# Replacements in a nanobody directed at purine nucleoside phosphoramidase

A strand glutamate, the first of three consecutive acidic residues, was the most distinctive feature of the site on the target, purine nucleoside phosphoramidase. The binder was a nanobody (VHH), and both chains were numbered sequentially. All structures and binding effects described here were computed, and none was measured in an experiment.

Target sequence: MSSVFTQIINGKLPADIVHEDDQCIVIKDIHPQAPVHLLVIPRKPLLSLAEADDSDAALLGHLMLVARRVANDAGIGHGFRLIANNGAAAGQTVDHLHFHILGGRRYGEANL

Starting nanobody: QVQLVESGGGLVQAGGSLRLSCAASGRTIKDYAMGWFRQAPGKEREIVGAIWRGGRSTYYADSVRGRVTISRDYAQNTVYLQMNSLKPEDTAVYYCAASDAALPREEFTPENFDYWGQGTQVTVSS

Here is the predicted structure of the unmutated complex.
């Protein structure tokens, strides 16, 4: 409710929205780390992936399928990374579950 | 900036069907959530249904669920409302509306849409 993502989801802050449905929104990252950098954000304000429970399985599955679709629509369907940063030590900066989609460049195993 | 023009209204017998069109210009409809609203005489403007951007995800009000379908054609920059099994209580002016804000389904209300067409009259006779 109080996160920047909650404000975007409720129309209180602007964002570059590329997808919306009943369960989630997909926006462009304002500080892209790749030529294509999208954020898949559930409307449900889960703090992180670690805070999800088994009843969230259908939501999480939906988010993965949305990620696939928007990656295809962005032209990176044959090569993208899907990243969930869980916790500050892993680089999570907003306390609202979100998945990064990164693509439009070549990645190697050394970039993990 | 987006301009919206509705068409396709008219007089129809109860049980009949009608398709409304909302032609958009100035901006592409892919940048907006698109909604259909209606206002019967003496009543407030109410949501009929909406389509979110980026897919085919739709919402329909309970009063019309199962009888209406929203679709869009990006090449024609047009949104449609197909109405079937029409009833006299569906008589209203129907408006097309657009919002460039993210909207959860609970926020499909007139105050959250910034761009409106002029409306088209639908009259359903018994």
């Amino acid at each position: 409710m109080s996160s920047v993502f909650t404000q975007i989801i409720n129309g209180k802050l602007p964002a570059d929205i590329v997808h919306e449905d009943d369960q989630c929104i997909v926006i462009k990252d304002i500080h892209p780390q790749a030529p294509v950098h999208l954020l898949v954000i559930p409307r449900k304000p889960l703090l992180s992936l670690a805070e999800a429970d088994d009843s969230d399985a259908a939501l999480l599955g939906h988010l993965m399928l949305v990620a696939r679709r928007v990656a295809n629509d962005a032209g990176i369907g044959h090569g993208f990374r899907l990243i969930a940063n869980n916790g500050a030590a892993a680089g999570q900066t907003v306390d609202h579950l979100h998945f990064h989609i990164l693509g439009g460049r070549r990645y190697g195993e050394a970039n993990l | 900036q987006v301009q919206l023009v509705e068409s396709g209204g008219g007089l129809v017998q109860a049980g009949g069907s009608l398709r409304l069109s909302c032609a958009a210009s100035g901006r592409t409809i892919k940048d907006y959530a698109m909604g259909w609203f209606r206002q019967a005489p003496g009543k407030e403007r109410e949501i009929v249904g909406a389509i979110w951007r980026g897919g085919r995800s739709t919402y329909y009000a309970d009063s019309v669920r199962g009888r209406v379908t929203i679709s869009r054609d990006y090449a024609q920059n047009t949104v449609y409302l197909q109405m079937n099994s029409l009833k006299p209580e569906d008589t209203a002016v129907y408006y097309c509306a657009a919002s460039d804000a993210a909207l959860p389904r609970e926020e499909f209300t007139p105050e959250n849409f910034d761009y409106w067409g002029q409306g088209t009259q639908v009259t359903v006779s018994s």

That glutamate, target E20, formed a salt bridge and a backbone hydrogen bond with R53 in the binder's CDR2, which also lay against target I17. In the same loop, W52 covered target E20, D21 and D22, and S57 rested on D21. In CDR3, A102 met target I9 and the backbone of G11, the L103 backbone hydrogen-bonded to target E20 and R43, and R105 formed a salt bridge with target D22. Each variant was built from, and compared with, the best design so far, called the template.

## G55→I/L103→N

Predicted affinity was far lower with G55→I/L103→N. Binder G55 had grazed target H19 and R69, and L103 had bonded to the target through its backbone, but the variant could not be placed reliably. A branched residue may have strained CDR2, or polar asparagine may have unsettled CDR3.

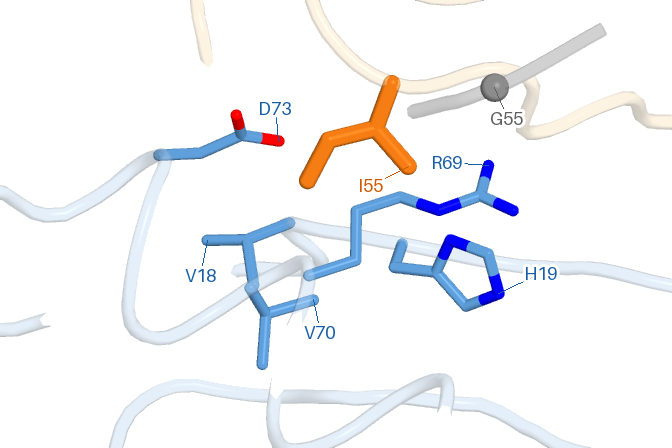
G55→I near target V18, H19 and R69, with the old side chain gray, the new one orange and target residues blue. Only one of the repeated predictions is pictured each time, with dashes for its possible hydrogen bonds; the text counts only contacts that most of the models share.

## M34→V/G54→S/E107→G/T109→I

M34→V/G54→S/E107→G/T109→I also gave much lower predicted affinity, with no dependable binding geometry. Of these binder residues, only G54 had been in light contact with the target, at V18 and H19. The others could have acted indirectly, through the shapes of CDR1 and CDR3.

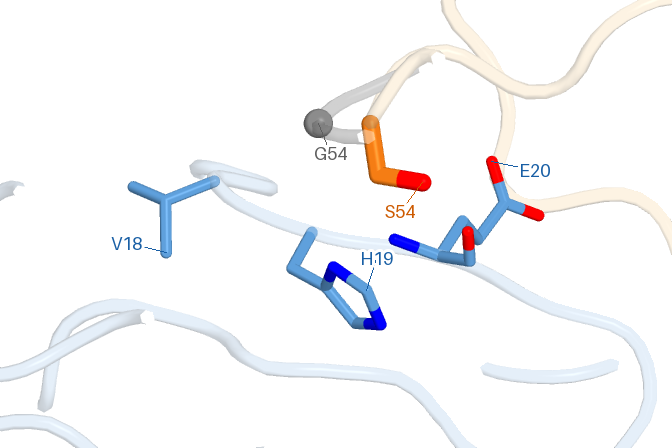
G54→S beside target V18, H19 and E20, with the variant overlaid on the template's pose.

## R53→N/G54→V/D100→T/L103→T

With R53→N/G54→V/D100→T/L103→T, predicted affinity fell steeply, and the complex became uncertain. Asparagine lacks the charge and reach with which binder R53 had engaged target E20, a plausible cost, although the other replacements may have contributed as much.

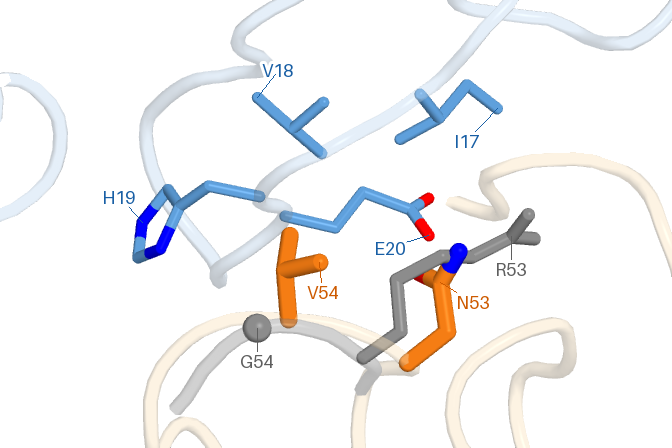
R53→N/G54→V superimposed on the template's pose, near target I17, V18, H19 and E20.

## R56→S/A102→S

R56→S/A102→S raised predicted affinity, and this variant became the template. Binder S102 still lay against target I9, but its backbone now paired with I9 instead of G11, and it gained hydrogen bonds to target E20 and R43. A hydroxyl can both donate and accept, which probably suited a spot between a carboxylate and an arginine. Binder S56 only brushed target R69, whereas R56 had made no lasting contact.

The nanobody also shifted. Its R53 left target I17 and engaged E20 more closely, R105 added a backbone hydrogen bond to target D22, and L103 gave up its bonds to target E20 and R43.

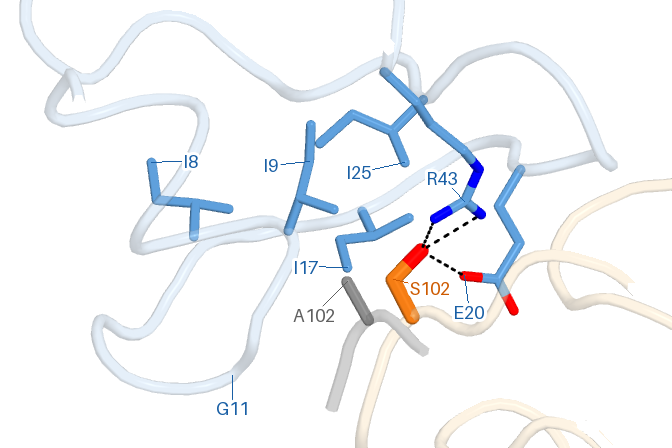
A102→S among target I9, G11, E20 and R43.

## S56→G/S57→D/S102→D/P104→I

The variant S56→G/S57→D/S102→D/P104→I had far lower predicted affinity and no well-defined pose. Binder S57 had rested on target D21, and S102 had bonded to target E20, so both new aspartates risked repulsion. The proline that had lain against target R43 was lost as well.

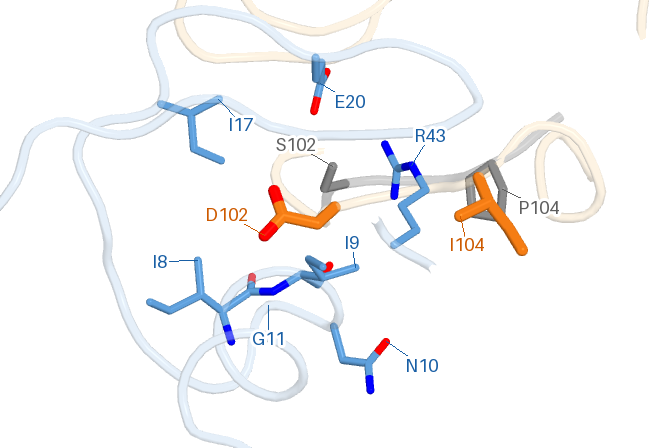
S102→D/P104→I overlaid on the template's pose, with target I9, E20 and R43.

## S56→G/S102→A

Predicted affinity was lower after S56→G/S102→A. Binder A102 kept its packing against target I9 but none of serine's hydrogen bonds, and G56 no longer touched the target. As the pose moved, binder R53 regained target I17 and G55 bonded to target H19, while R53 and R105 lost backbone bonds to target E20 and D22, respectively. This again suggested a role for the hydroxyl, though position 56 had changed both times.

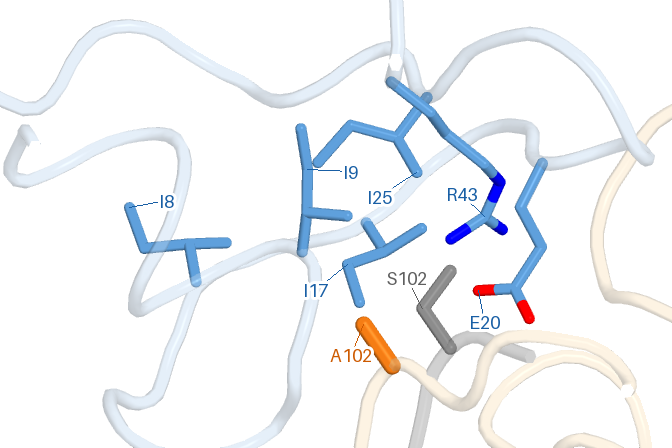
S102→A beside target I9, E20 and R43.

## G55→E/S56→T

G55→E/S56→T lowered predicted affinity sharply and left the binding mode unresolved. Both binder residues had only skimmed target R69, so lost contacts explained little. Glycine permits backbone angles that other residues disfavor, and CDR2 may have depended on that freedom.

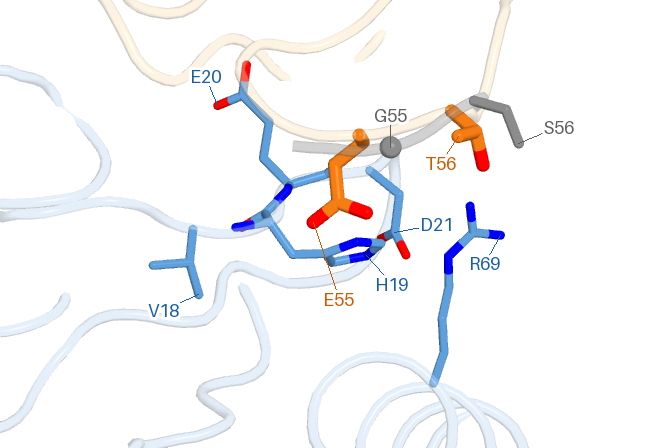
G55→E/S56→T superimposed on the template's pose, near target H19, D21 and R69.

## D100→T/R105→K

Higher predicted affinity followed D100→T/R105→K, and both replacements were carried forward. Binder K105 reproduced arginine's packing, salt bridge and backbone hydrogen bond with target D22. T100 lightly touched target G11, whereas D100 had lacked a steady partner. Such similar contacts did not explain the gain, although removing a negative charge near an acidic site may have helped.

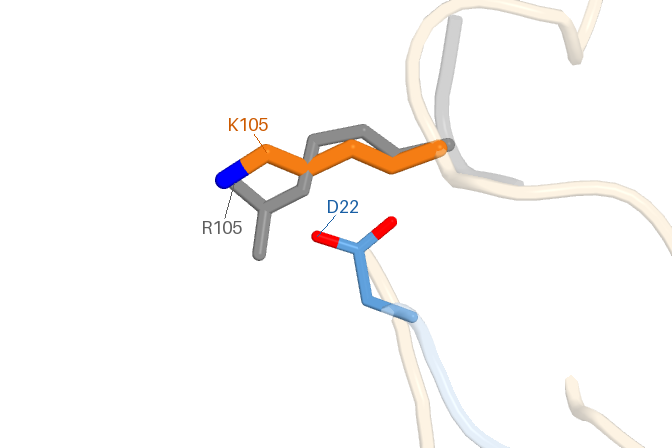
R105→K opposite target D22.

## S57→T/S99→A/L103→F/E106→N

For S57→T/S99→A/L103→F/E106→N, predicted affinity was higher, making it the new template. Binder F103 formed a backbone hydrogen bond to target R43, which L103 had only grazed, and N106 removed a negative charge that had sat close to target D22. T57 rested on target D21 as serine had, and position 99 stayed out of contact.

Reduced repulsion and a better-placed backbone were both plausible causes, but neither was isolated. The gain came even though binder K105 lost its salt bridge to target D22.

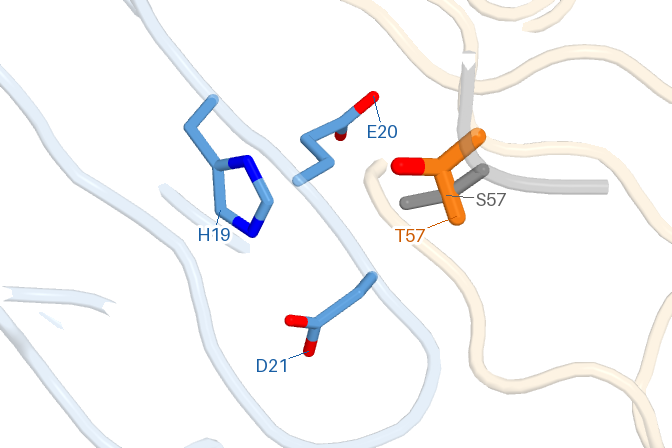
S57→T alongside target H19, E20 and D21.

## T100→D/K105→R

Restoring the original residues through T100→D/K105→R made predicted affinity far lower. Binder D100 lost the light touch on target G11, and R105 lay against target D22 without lysine's backbone hydrogen bond. The threonine and lysine pair had thus been preferred in two backgrounds, though their individual shares remained unknown.

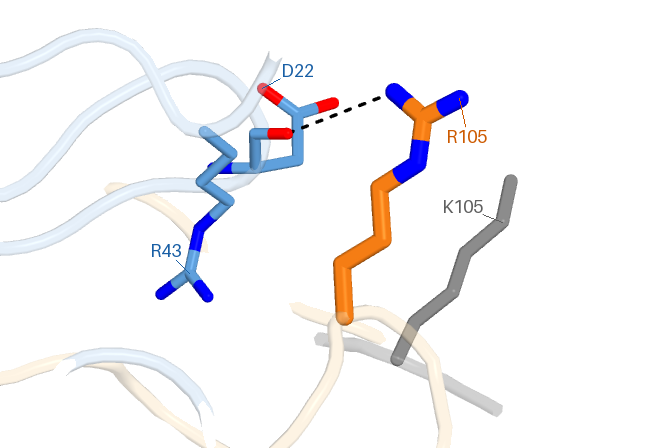
K105→R near target D22 and R43, with the template overlaid on the variant's pose.

## T100→G/S102→A/P104→S/K105→R

A large drop in predicted affinity accompanied T100→G/S102→A/P104→S/K105→R, and no reliable complex emerged. The binder lost its hydroxyl beside target E20 and R43. Introducing glycine while removing proline probably also made CDR3 more flexible and costlier to order.

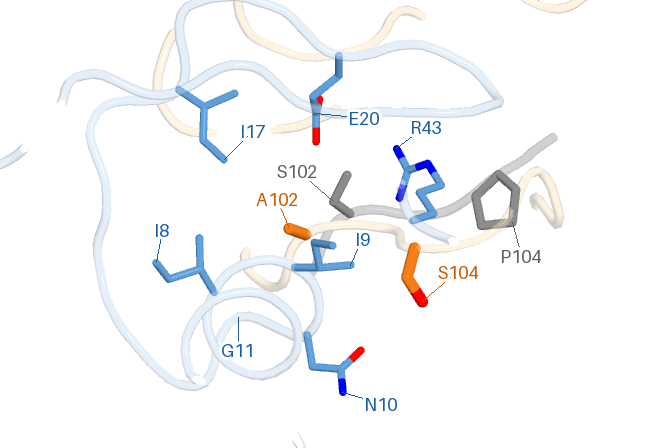
S102→A/P104→S laid over the template's pose, with target I9, E20 and R43.

## R53→K/K105→Y

R53→K/K105→Y was much lower in predicted affinity, and its placement was uncertain. Lysine kept the charge of binder R53 but lacked its flat guanidinium group, which pairs well with carboxylates such as target E20. Tyrosine meanwhile removed a positive charge beside target D22, so either replacement could have been responsible.

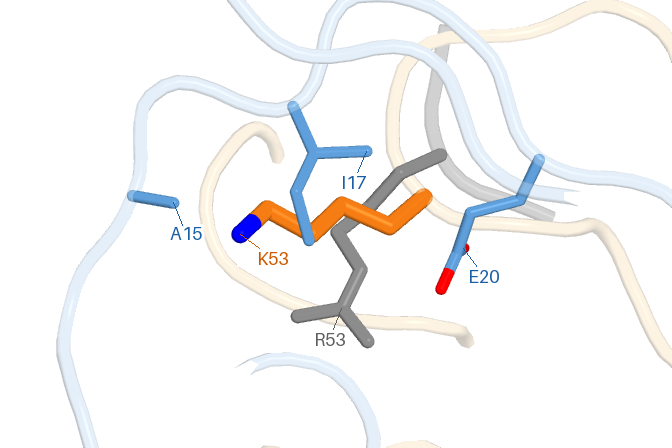
R53→K overlaid on the template's pose, near target A15, I17 and E20.

## G54→R/F103→I

Predicted affinity fell far below the template's with G54→R/F103→I. Binder R54 packed against target V18, which glycine had merely brushed, but I103 lost the backbone bond to target R43. Binder S102 also lost its backbone bond to that arginine, P104 its packing there, and A101 its packing on target N10. The new CDR2 contact apparently could not offset a loosened CDR3.

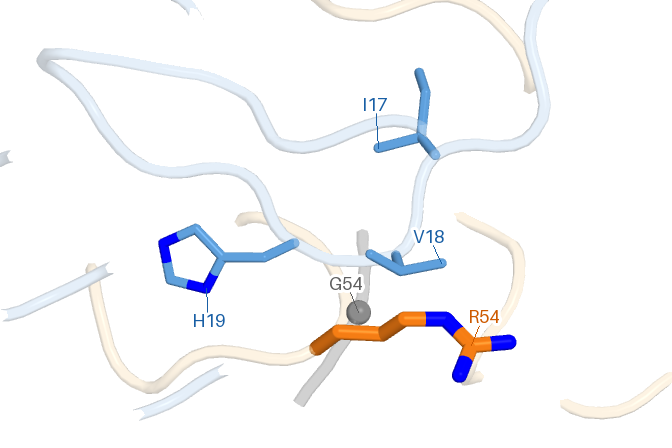
G54→R beside target I17, V18 and H19.

## R53→A/G54→H/S102→E/K105→R

The combination R53→A/G54→H/S102→E/K105→R gave far lower predicted affinity and no trustworthy pose. Alanine could not maintain the salt bridge from binder position 53 to target E20. Glutamate at 102 brought extra length and a like charge toward the same target residue, probably compounding the loss.

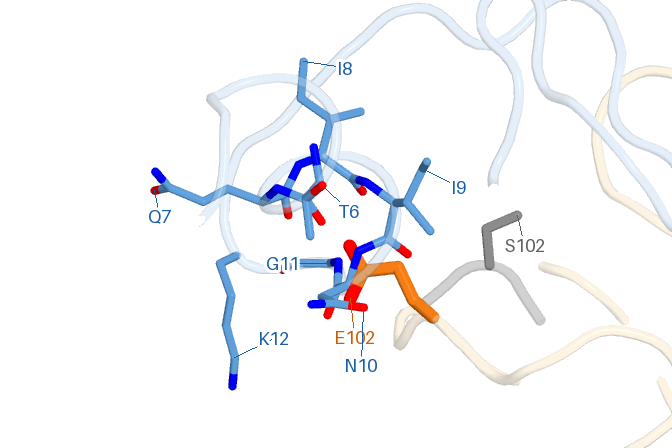
S102→E superimposed on the template's pose, near target I8, I9, N10 and G11.

## A101→H/P104→E

After A101→H/P104→E, predicted affinity was much lower, and the new contacts could not be assigned. Binder A101 and P104 had fitted against target N10 and R43, respectively. Histidine may have been too bulky, and any attraction between glutamate and R43 may have counted for less than proline's rigidity.

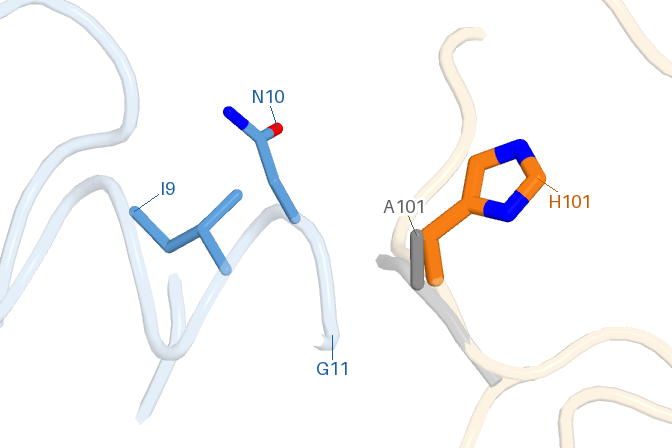
A101→H next to target I9, N10 and G11.

## F103→I/P104→V

F103→I/P104→V greatly lowered predicted affinity. Binder V104 preserved the packing on target R43 and added some on D22, but I103 only grazed R43, without phenylalanine's backbone hydrogen bond. Adjacent β-branched residues may have altered the loop backbone, so that conserving hydrophobicity was not enough.

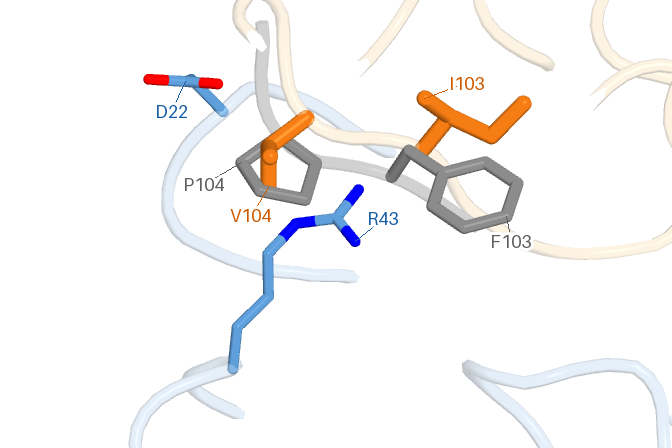
F103→I/P104→V with target D22 and R43.

## A33→G/T100→E/F103→L/P104→V

Predicted affinity was far lower for A33→G/T100→E/F103→L/P104→V, which had no settled pose. Binder A33 and T100 had lightly touched target E20 and G11, respectively, while F103 and P104 had engaged target R43. Renewed negative charge at 100 and the loss of proline were possible causes among several.

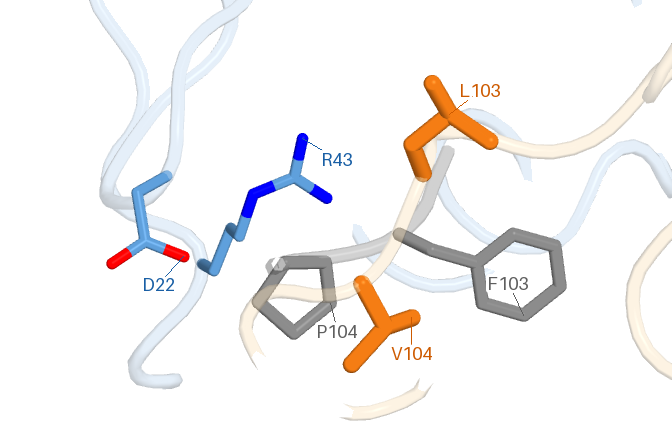
F103→L/P104→V overlaid on the template's pose, beside target D22 and R43.

## The resulting design and what the predictions favored

The best design overall carried R56→S/S57→T/S99→A/D100→T/A102→S/L103→F/R105→K/E106→N. Its predicted affinity was far higher than that of the starting nanobody, although its interface was modelled with only moderate confidence.

Final nanobody: QVQLVESGGGLVQAGGSLRLSCAASGRTIKDYAMGWFRQAPGKEREIVGAIWRGGSTTYYADSVRGRVTISRDYAQNTVYLQMNSLKPEDTAVYYCAAATASFPKNEFTPENFDYWGQGTQVTVSS

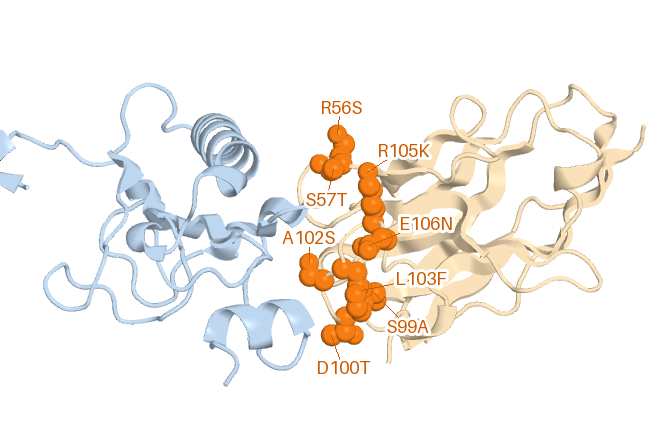
The final complex, with the target pale blue, the binder pale orange and side chains that differ from the start as orange spheres.

In CDR2, the predictions favored a binder with a broad aromatic residue, W52, across target E20 to D22, an arginine at 53 paired with E20, and a small neutral residue at 57 against target D21. The case for W52 rested on contacts alone, since it was never replaced.

In CDR3, they favored compact A101 against target N10 and a small hydroxyl-bearing residue, S102, linking target I9, E20 and R43. Aromatic F103 and rigid P104 engaged target R43 through the backbone and by packing, respectively. Lysine at 105 suited target D22, in the company of neutral residues at binder positions 100 and 106.

The predictions disfavored variants that added acidic residues to these loops or replaced binder R53, G54, G55, S102 or P104. Because replacements always came in groups, these preferences were inferences. Together they pointed to a binder that kept its loop-shaping glycines and proline, offered hydrogen bonds to target E20 and R43, and held negative charge away from the target's acidic stretch.